The surface this antibody Fv covers is a helix and the loops around it on a type II toxin-antitoxin system YafO family toxin from Providencia. Along the helix, small glycine and alanine residues sit among long, positively charged side chains.

Target sequence: MPIVTITPRYKDNGVYRKYAAKLSAALNGSSLSGYVGKFADFRNSAIARQSFIEKVHIKTPNEKPWDGETRQAVRVSDNFLVFCKHCMYANIQSLIIKRY

Starting Fv: VH: QVQLVQSGAEVKKPGASVKVSCKASGYTFTDDILHWVRQAPGQGLEWMGETLLVVGEPTYNEKFKGKATMTRDTSTSTAYMELSSLRSEDTAVYYCTIDGGFDAALAYWGQGTLVTVSS VL: DIVMTQTPLSLSVTPGQPASISCRSSQSLLADFGDNLLEWYLQKPGQSPKLLIYKASNRFSGVPDRFSGSGSGTDFTLKISRVEAEDVGVYYCFQNLLDPFTFGQGTKLEIK

A model of the two together, with the target as the first chain:
């Protein structure tokens, strides 16, 4: 059962805390938030693969969330939560947000 | 629909400990953040910390590290806050509150638990 | 720590008249995606606090439209267009951008 943590740069950030809760629920099979979508990886990058870096599609806090009937596998967006998943930890690294 | 019911008022002597409970109903207890807020008599509100409910990981306001211990039991949908080495200045009402996601941090509140520390 | 400063700390209002409460933060509350993470709460006498406004200007469900919030960055205002007897209590601003999350000192609203 992955323990979700946040990189020191963002550990005090309230928005990252809310994404940590939602990611934790998804990874532990507890529930799937409407702000959490399809999991993805960086399989075309040897550096990312060796570093266990993954990403998940997200809705931003000011977007309408996916409804519960939308299956996770088709929840695609231009915005991502980037995390490092190693052993029993998932460590949130950053957000990727398309501004324009 | 969302209800938070806290344990009853407590009277304690200095040096004792107290454990306040907060039972949740009307929602799924697993993907939320639960916060604790205190209010000393006649005073304002103060955020004490939070628990990430799915794994039980607490994050404390630095002020309350060593004083407060926040836990939860998912099988009973109950959060707990234990206060140790009680002193008279720990006399306060203690609230639990459920995070509202991205809309707001403190969306749903318990009724509060008065803890009185007196000799 | 983000310090939240409310003015005034006490307000006495004739029923039917407007009221205005100011909240200033020591740092900008504007998040990367464009929202100001500033909330307003009302604690009526003998009750738990209740959410009024989130993201500086959005009314929470069930909150009367006489309540409005405005502001951006470091300066925020809560307005009540026509104060009613049920609006008596203490109003708190709150930031949830950076841990430790912090409240303002509170503004006590009373009826004249």
């Amino acid at each position: 059962m992955p323990i979700v943590t946040i990189t020191p740069r963002y550990k005090d950030n309230g928005v990252y805390r809310k994404y940590a809760a939602k990611l934790s629920a998804a990874l532990n099979g507890s529930s799937l938030s409407g702000y959490v979508g399809k999991f993805a990886d960086f399989r075309n990058s040897a550096i990312a693969r060796q570093s266990f870096i993954e990403k998940v599609h997200i809705k931003t806090p000011n977007e309408k969330p996916w409804d519960g009937e939308t299956r996770q596998a088709v929840r695609v967006s231009d915005n991502f939560l980037v995390f490092c998943k190693h052993c029993m930890y998932a460590n949130i690294q950053s957000l990727i947000i398309k501004r324009y | 629909q969302v209800q938070l019911v806290q344990s009853g008022a407590e009277v304690k002597k200095p040096g004792a400990s107290v454990k306040v409970s907060c039972k949740a109903s009307g929602y799924t207890f697993t993907d939320d953040i639960l916060h604790w807020v205190r209010q000393a008599p006649g005073q304002g509100l103060e955020w004490m910390g939070e628990t990430l409910l799915v794994v039980g990981e607490p994050t404390y306001n630095e002020k309350f590290k060593g004083k407060a211990t926040m836990t939860r039991d998912t099988s009973t949908s109950t959060a707990y806050m234990e206060l140790s080495s009680l002193r008279s200045e720990d006399t306060a009402v203690y609230y639990c509150t459920i995070d509202g996601g991205f809309d707001a941090a403190l969306a749903y509140w318990g009724q509060g638990t008065l803890v009185t520390v007196s000799s | 720590d983000i310090v939240m400063t409310q003015t005034p700390l006490s307000l006495s209002v004739t029923p039917g008249q407007p009221a205005s409460i100011s909240c200033r933060s020591s740092q900008s509350l504007l998040a990367d995606f464009g929202d100001n993470l500033l909330e307003w709460y009302l604690q009526k006498p003998g009750q738990s606090p209740k959410l009024l406004i989130y993201k500086a200007s959005n009314r929470f469900s069930g909150v009367p439209d006489r309540f409005s919030g405005s502001g951006s960055g470091t300066d925020f205002t809560l307005k009540i267009s026509r104060v009613e007897a049920e609006d008596v209590g203490v109003y708190y601003c709150f930031q949830n951008l950076l841990d430790p999350f912090t409240f303002g000192q509170g503004t006590k609203l009373e009826i004249k």

The structures here are all computed, so every effect on binding is a prediction rather than a measurement. Binder residues are marked HC (heavy chain) or LC (light chain), unmarked residues are the target's, and numbering runs sequentially along each chain. Each round mutates the reference, meaning the best design so far.

We begin with HC Leu52 to Trp in CDR-H2, where the leucine rests against Ala21. Relative to the starting design, the mutation is predicted to favor complex formation. The indole keeps Ala21 and extends to Ala20 and Val4, probably because the short alanines leave room for a broad ring to lie on the helix. Nearby, CDR-H1 trades its hydrogen bonds to Ser30 and Ser31 for a salt bridge from HC Asp31 to Lys22. The tryptophan is carried forward.

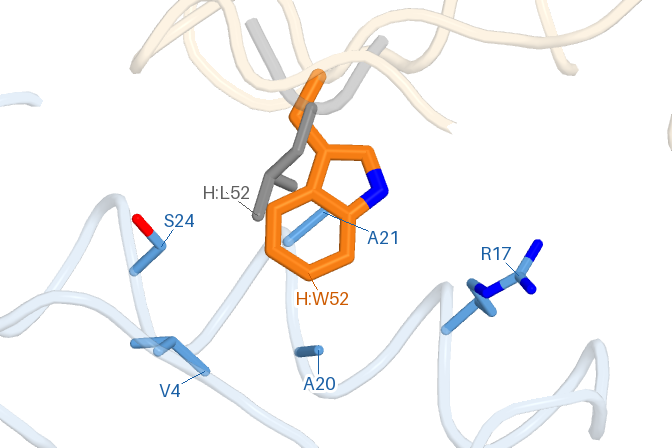
HC Leu52 to Trp beside Val4, Ala20 and Ala21, with the old side chain gray, the new one orange and target residues blue. Here and below, any dashes link polar atoms that lie close in one sampled model; the text counts only contacts that most of the models share.

The next round pairs HC Thr59 to Tyr with LC Asp35 to Asn. The threonine, in CDR-H2, lies against Arg17, while the CDR-L1 aspartate only grazes Asn62. For this binder, the modelled association is favored over the reference. HC Tyr59 stays on Arg17, plausibly offering its long side chain a wider face, and the amide of LC Asn35 hydrogen-bonds to Asn62. Either could account for the gain, and both are kept.

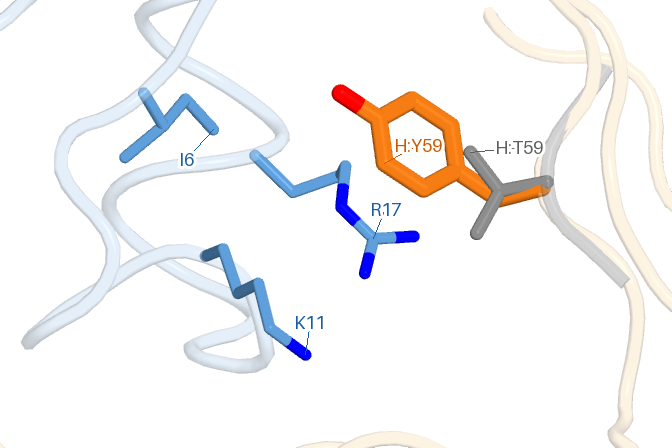
HC Thr59 to Tyr, with Ile6, Lys11 and Arg17.

HC Leu106 to Ala trims a CDR-H3 residue that has no lasting contact with the toxin. The variant is predicted to be about as good a binder as the reference. The alanine also stays off the target, which likely explains the indifference, although HC Asp31 picks up a hydrogen bond to Ser33. The reference stands.

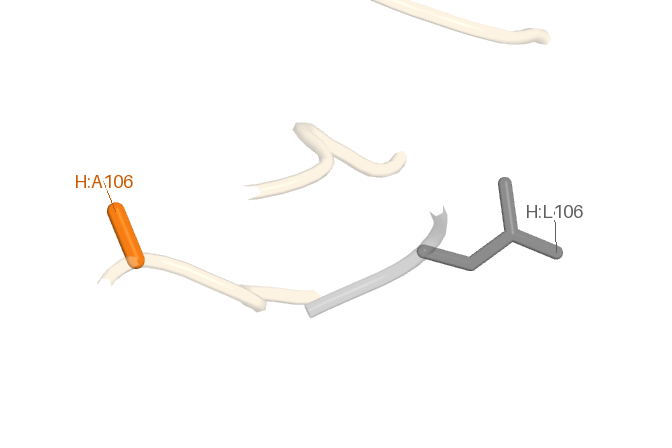
HC Leu106 to Ala, with the old binder laid onto the new pose and no target residue near enough to draw.

HC Leu106 to Ala then returns alongside LC Ala31 to Asp and LC Leu37 to Glu, at CDR-L1 positions that just brush Val15. Together they are a computed improvement for binding, and all three enter the reference. None makes a substantial new contact. Elsewhere, LC Asn96 gains a hydrogen bond to Lys18, LC Lys55 loses one to the Pro61 backbone, and some HC packing shifts. The added negative charge may suit the basic helix, but the contacts do not settle the cause.

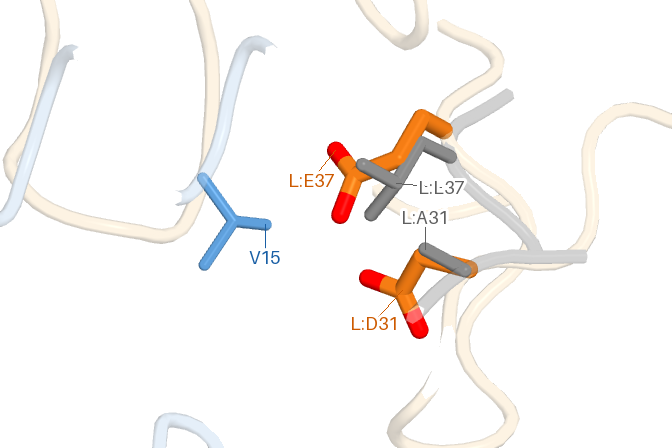
LC Ala31 to Asp and LC Leu37 to Glu, with Val15.

In CDR-L3, LC Phe101 to Ser removes a ring that sits on Gly14. Predicted binding after this mutation is reduced. The serine makes no stable contact, and amid other rearrangements the bond from LC Asn96 to Lys18 disappears. Glycine leaves the helix backbone exposed, and it probably takes a large side chain to reach and cover it. The phenylalanine stays.

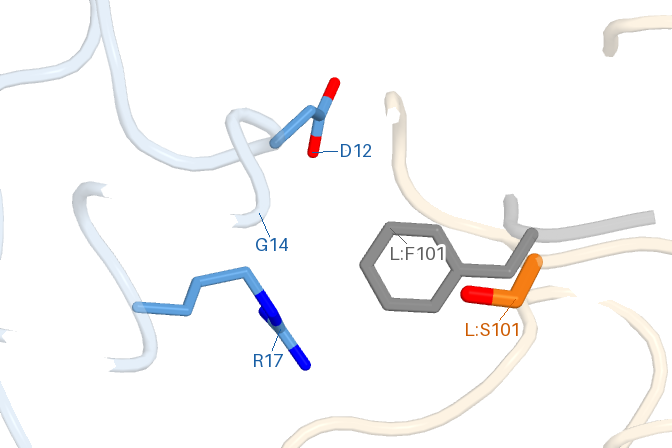
LC Phe101 to Ser, with Asp12, Gly14 and Arg17.

Next come HC Phe102 to Tyr, LC Phe33 to Lys and LC Phe101 to Pro. HC Phe102, in CDR-H3, nestles among Lys18, Tyr19, Lys22, Tyr35 and Pro61. LC Phe33, in CDR-L1, contacts Val15, Thr60, Pro61, Leu95 and Ile97, with a backbone hydrogen bond to Asn62, and LC Phe101 covers Gly14. Relative to the reference, the set is predicted to strongly disfavor complex formation, and it is dropped. The variant cannot be placed reliably on the toxin, so there are no new contacts to read. A charge in a nonpolar patch, a crowded hydroxyl or an uncovered Gly14 could each contribute.

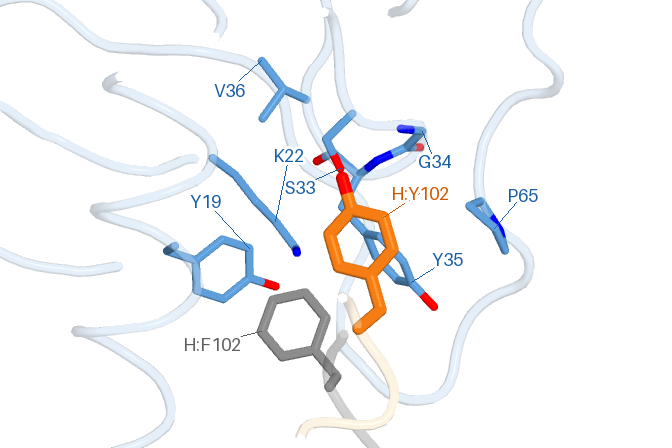
HC Phe102 to Tyr, with the variant laid onto the earlier design's pose near Tyr19, Lys22 and Tyr35.

LC Leu98 to Ile alters a CDR-L3 residue at the fringe of Asp12 and Asn13. The modelled association is on par with the reference, which is retained. Isoleucine is just as peripheral, so moving the branch point presumably changes little that the target can feel.

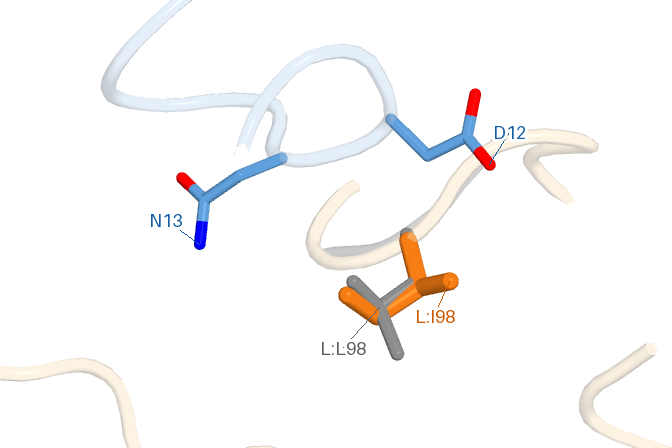
LC Leu98 to Ile, with Asp12 and Asn13.

Back in CDR-H2, HC Val55 to Thr replaces a residue that leans on Ile3 and Asn28 and makes a backbone hydrogen bond to Ser24. The variant is expected to bind about as well as the reference. Threonine hydrogen-bonds to Ser24 and lies against it and Asn28, but lets go of Ile3. This looks like an even exchange of nonpolar for polar contact, and the valine remains.

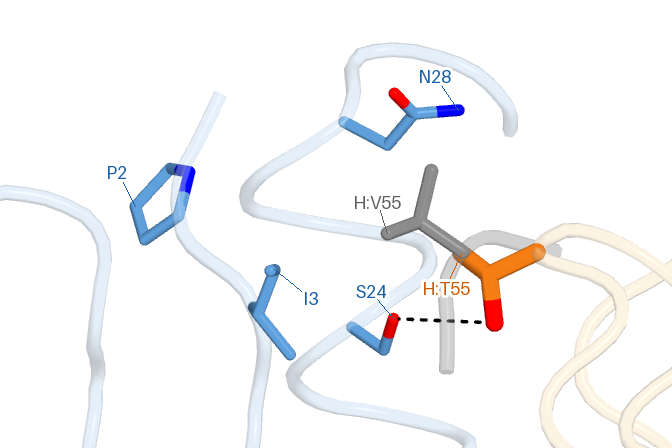
HC Val55 to Thr, with Ile3, Ser24 and Asn28.

HC Asp32 to Gly deletes a CDR-H1 side chain that hardly reaches Lys22. In this binder it is a neutral change for predicted binding and is not adopted. The glycine only skims Ala21. The acid is probably dispensable because its neighbor, HC Asp31, supplies the salt bridge to Lys22.

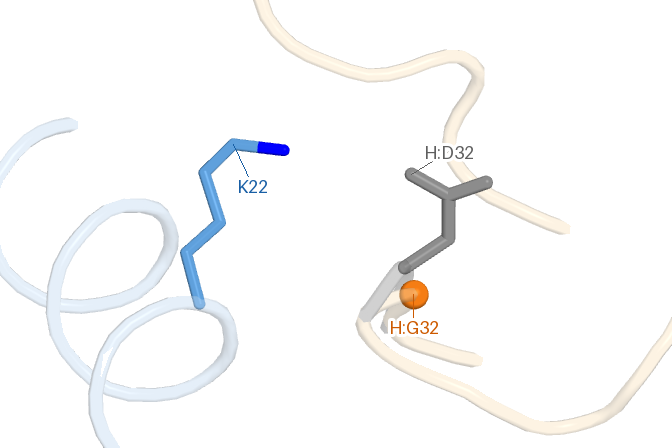
HC Asp32 to Gly, with Lys22.

Another round combines HC Tyr59 to His, HC Asp99 to Tyr and LC Asp31 to Ser. In the current reference, HC Tyr59 spans Lys11 and Arg17, and LC Asp31 brushes Val15. HC Asp99 in CDR-H3, salt-bridged to Lys18 at the start, now only grazes it. Computed binding after these mutations is sharply reduced, and none is kept. The histidine holds Arg17 but loses Lys11, the other two positions remain marginal, and hydrogen bonds from HC Val55 to Ser24 and LC Asn96 to Lys18 vanish. The smaller ring may matter, as may removing two acids near a basic surface, but their shares cannot be separated.

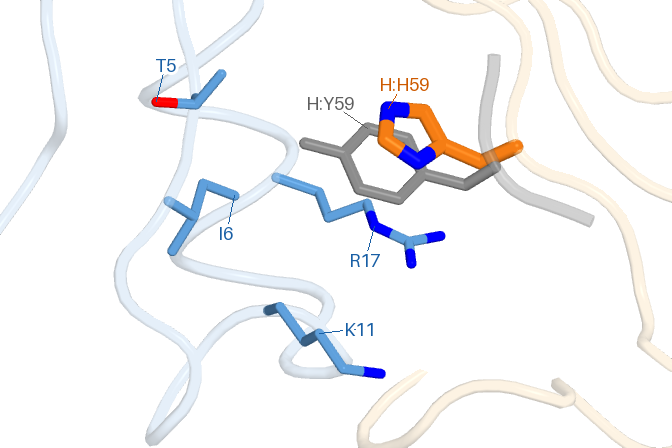
HC Tyr59 to His, with Thr5, Ile6, Lys11 and Arg17.

HC Thr30 to Tyr arrives with LC Phe33 to Tyr and LC Asn35 to Ile. The CDR-H1 threonine scarcely meets Ser31, the phenylalanine occupies the patch around Val15 and Pro61, and both LC residues hydrogen-bond to Asn62. Against the reference, the combination is predicted to disfavor complex formation, and it is set aside. HC Tyr30 now lies on Ser30 and Ser31, LC Tyr33 preserves the ring's packing, and LC Ile35 touches Pro61 and Asn62. The hydrogen bonds to Asn62 are gone, however, which suggests that extra packing does not make up for depriving that amide of its partners.

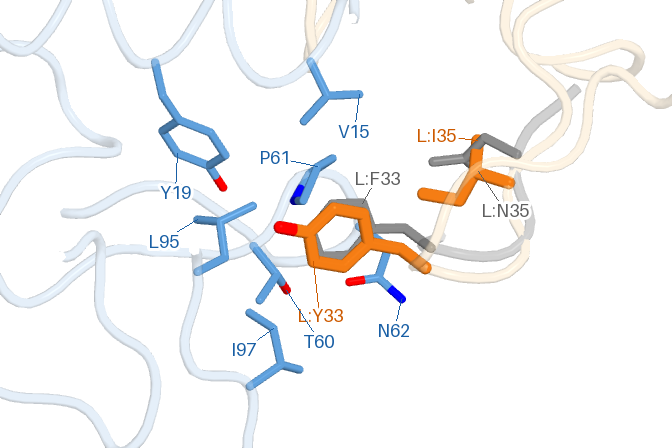
LC Phe33 to Tyr and LC Asn35 to Ile, with Val15, Pro61, Asn62, Leu95 and Ile97.

HC Ala104 to Gln and LC Leu97 to His change both CDR3 loops. The alanine is at the edge of Lys18, and the leucine shares a main-chain hydrogen bond with Gly14. For this binder, the predicted association is level with the reference, so neither is retained. The glutamine finds no steady partner, while the histidine keeps the Gly14 bond, as one might expect of an interaction that uses no side-chain atoms.

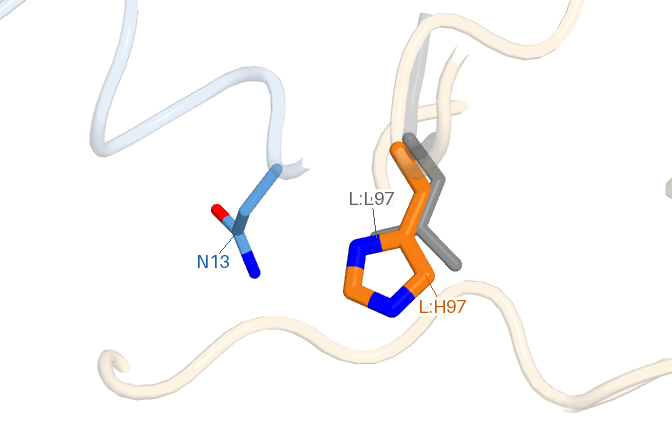
LC Leu97 to His, with Asn13.

HC Tyr59 to Val and LC Phe33 to Val replace two rings, the first lying on Lys11 and Arg17, the second on the patch formed by Val15, Thr60, Pro61, Leu95 and Ile97. The variant is modelled as a worse binder than the reference. HC Val59 retains only Arg17, and LC Val33 only Pro61 and Ile97, without the bond to Asn62. Valine seems too short to span these sites, and new hydrogen bonds from LC Asp32 to Tyr16 and Arg99 do not rescue it. Either mutation could dominate the loss, and both rings stay.

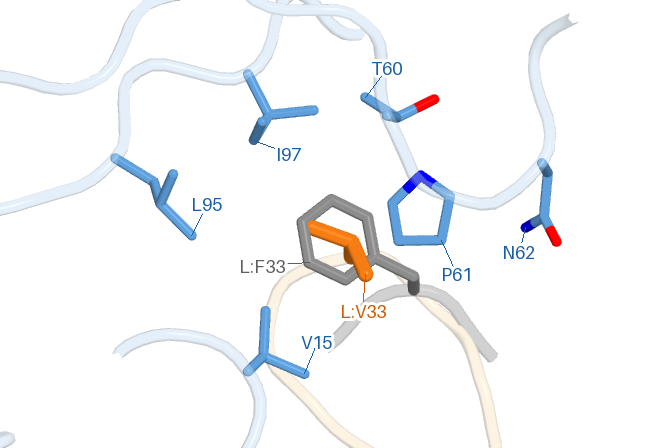
LC Phe33 to Val, with Val15, Thr60, Pro61, Asn62, Leu95 and Ile97.

LC Asp99 to Val affects a CDR-L3 acid that forms a salt bridge with Arg17 but also sits near the like charge of Asp12, to which it is bonded backbone to backbone. The mutation is a neutral change for computed binding. Valine keeps the backbone bond and still fits against both residues, so losing the attraction may be balanced by relieving the repulsion. The reference keeps its aspartate.

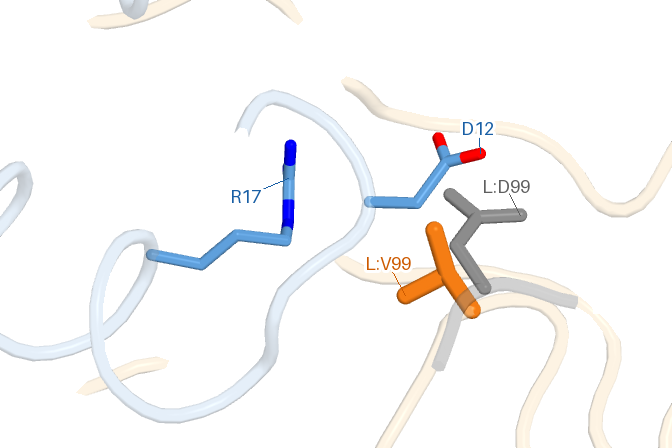
LC Asp99 to Val, with Asp12 and Arg17.

LC Leu97 to Pro revisits the residue whose main chain bonds to Gly14. Predicted binding afterward is essentially unchanged, and the leucine stays. The bond survives even though proline has no amide hydrogen, implying that the binder contributes its carbonyl oxygen, which leucine, histidine and proline can all supply.

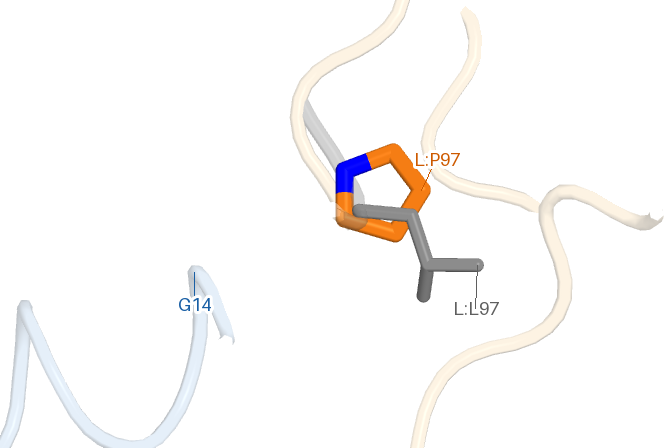
LC Leu97 to Pro, with Gly14.

HC Phe29 to His is paired with HC Asp99 to Phe. The CDR-H1 phenylalanine lightly touches Ser30 and Ser31, as the aspartate does Lys18. Relative to the reference, the pair is predicted to leave complex formation about the same, and it is not taken up. Neither new residue holds on to the target. Since an aromatic replacement for HC Asp99 is tolerated here, losing that charge is unlikely by itself to explain the large drop in the round that put tyrosine there.

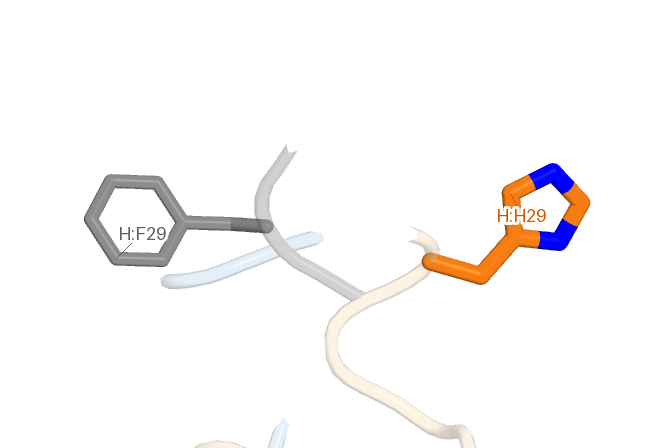
HC Phe29 to His, with the old binder laid onto the new pose and no target residue within drawing range.

The best design overall is the one from the fourth round, which is predicted to bind far better than the start. It carries HC Leu52 to Trp, HC Thr59 to Tyr, HC Leu106 to Ala, LC Ala31 to Asp, LC Asp35 to Asn and LC Leu37 to Glu.

Final Fv: VH: QVQLVQSGAEVKKPGASVKVSCKASGYTFTDDILHWVRQAPGQGLEWMGETWLVVGEPYYNEKFKGKATMTRDTSTSTAYMELSSLRSEDTAVYYCTIDGGFDAAAAYWGQGTLVTVSS VL: DIVMTQTPLSLSVTPGQPASISCRSSQSLLDDFGNNELEWYLQKPGQSPKLLIYKASNRFSGVPDRFSGSGSGTDFTLKISRVEAEDVGVYYCFQNLLDPFTFGQGTKLEIK

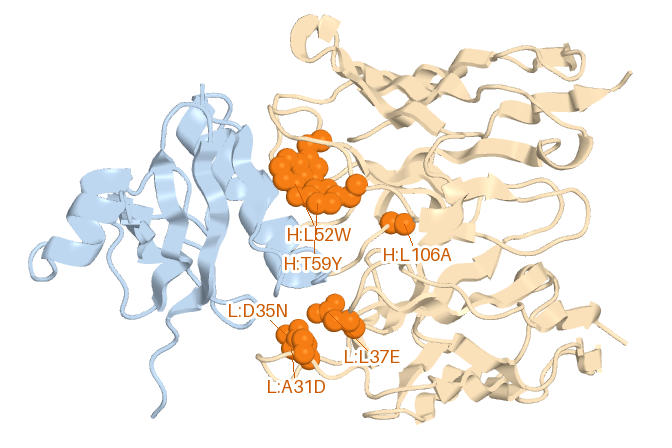
The whole final complex, with the target pale blue, the binder pale orange and side chains that differ from the start as orange spheres.

The predictions favor a binder that lays broad aromatic side chains on and beside the helix. The clearest cases, each isolated by a single mutation, are HC Trp52 over Ala20 and Ala21, and LC Phe101 over Gly14. Combined mutations also point to HC Tyr59 along Lys11 and Arg17, and to LC Phe33 on the nonpolar patch around Val15 and Pro61. HC Phe102 is well enclosed between the helix, Tyr35 and Pro61, though it is never varied alone.

Around these rings, the favored design offers polar partners: LC Asn35 for Asn62, HC Asp31 for Lys22 and HC Glu50 for Arg17, with extra CDR-L1 acids possibly helping. LC positions 97 and 99 hydrogen-bond through the backbone and tolerate the replacements tried, while the bond from LC Asn96 to Lys18 is often lost at no predicted cost. What the predictions discourage is shrinking the interface rings and, less certainly, putting charge into the nonpolar patch or trading the Asn62 hydrogen bonds for packing alone.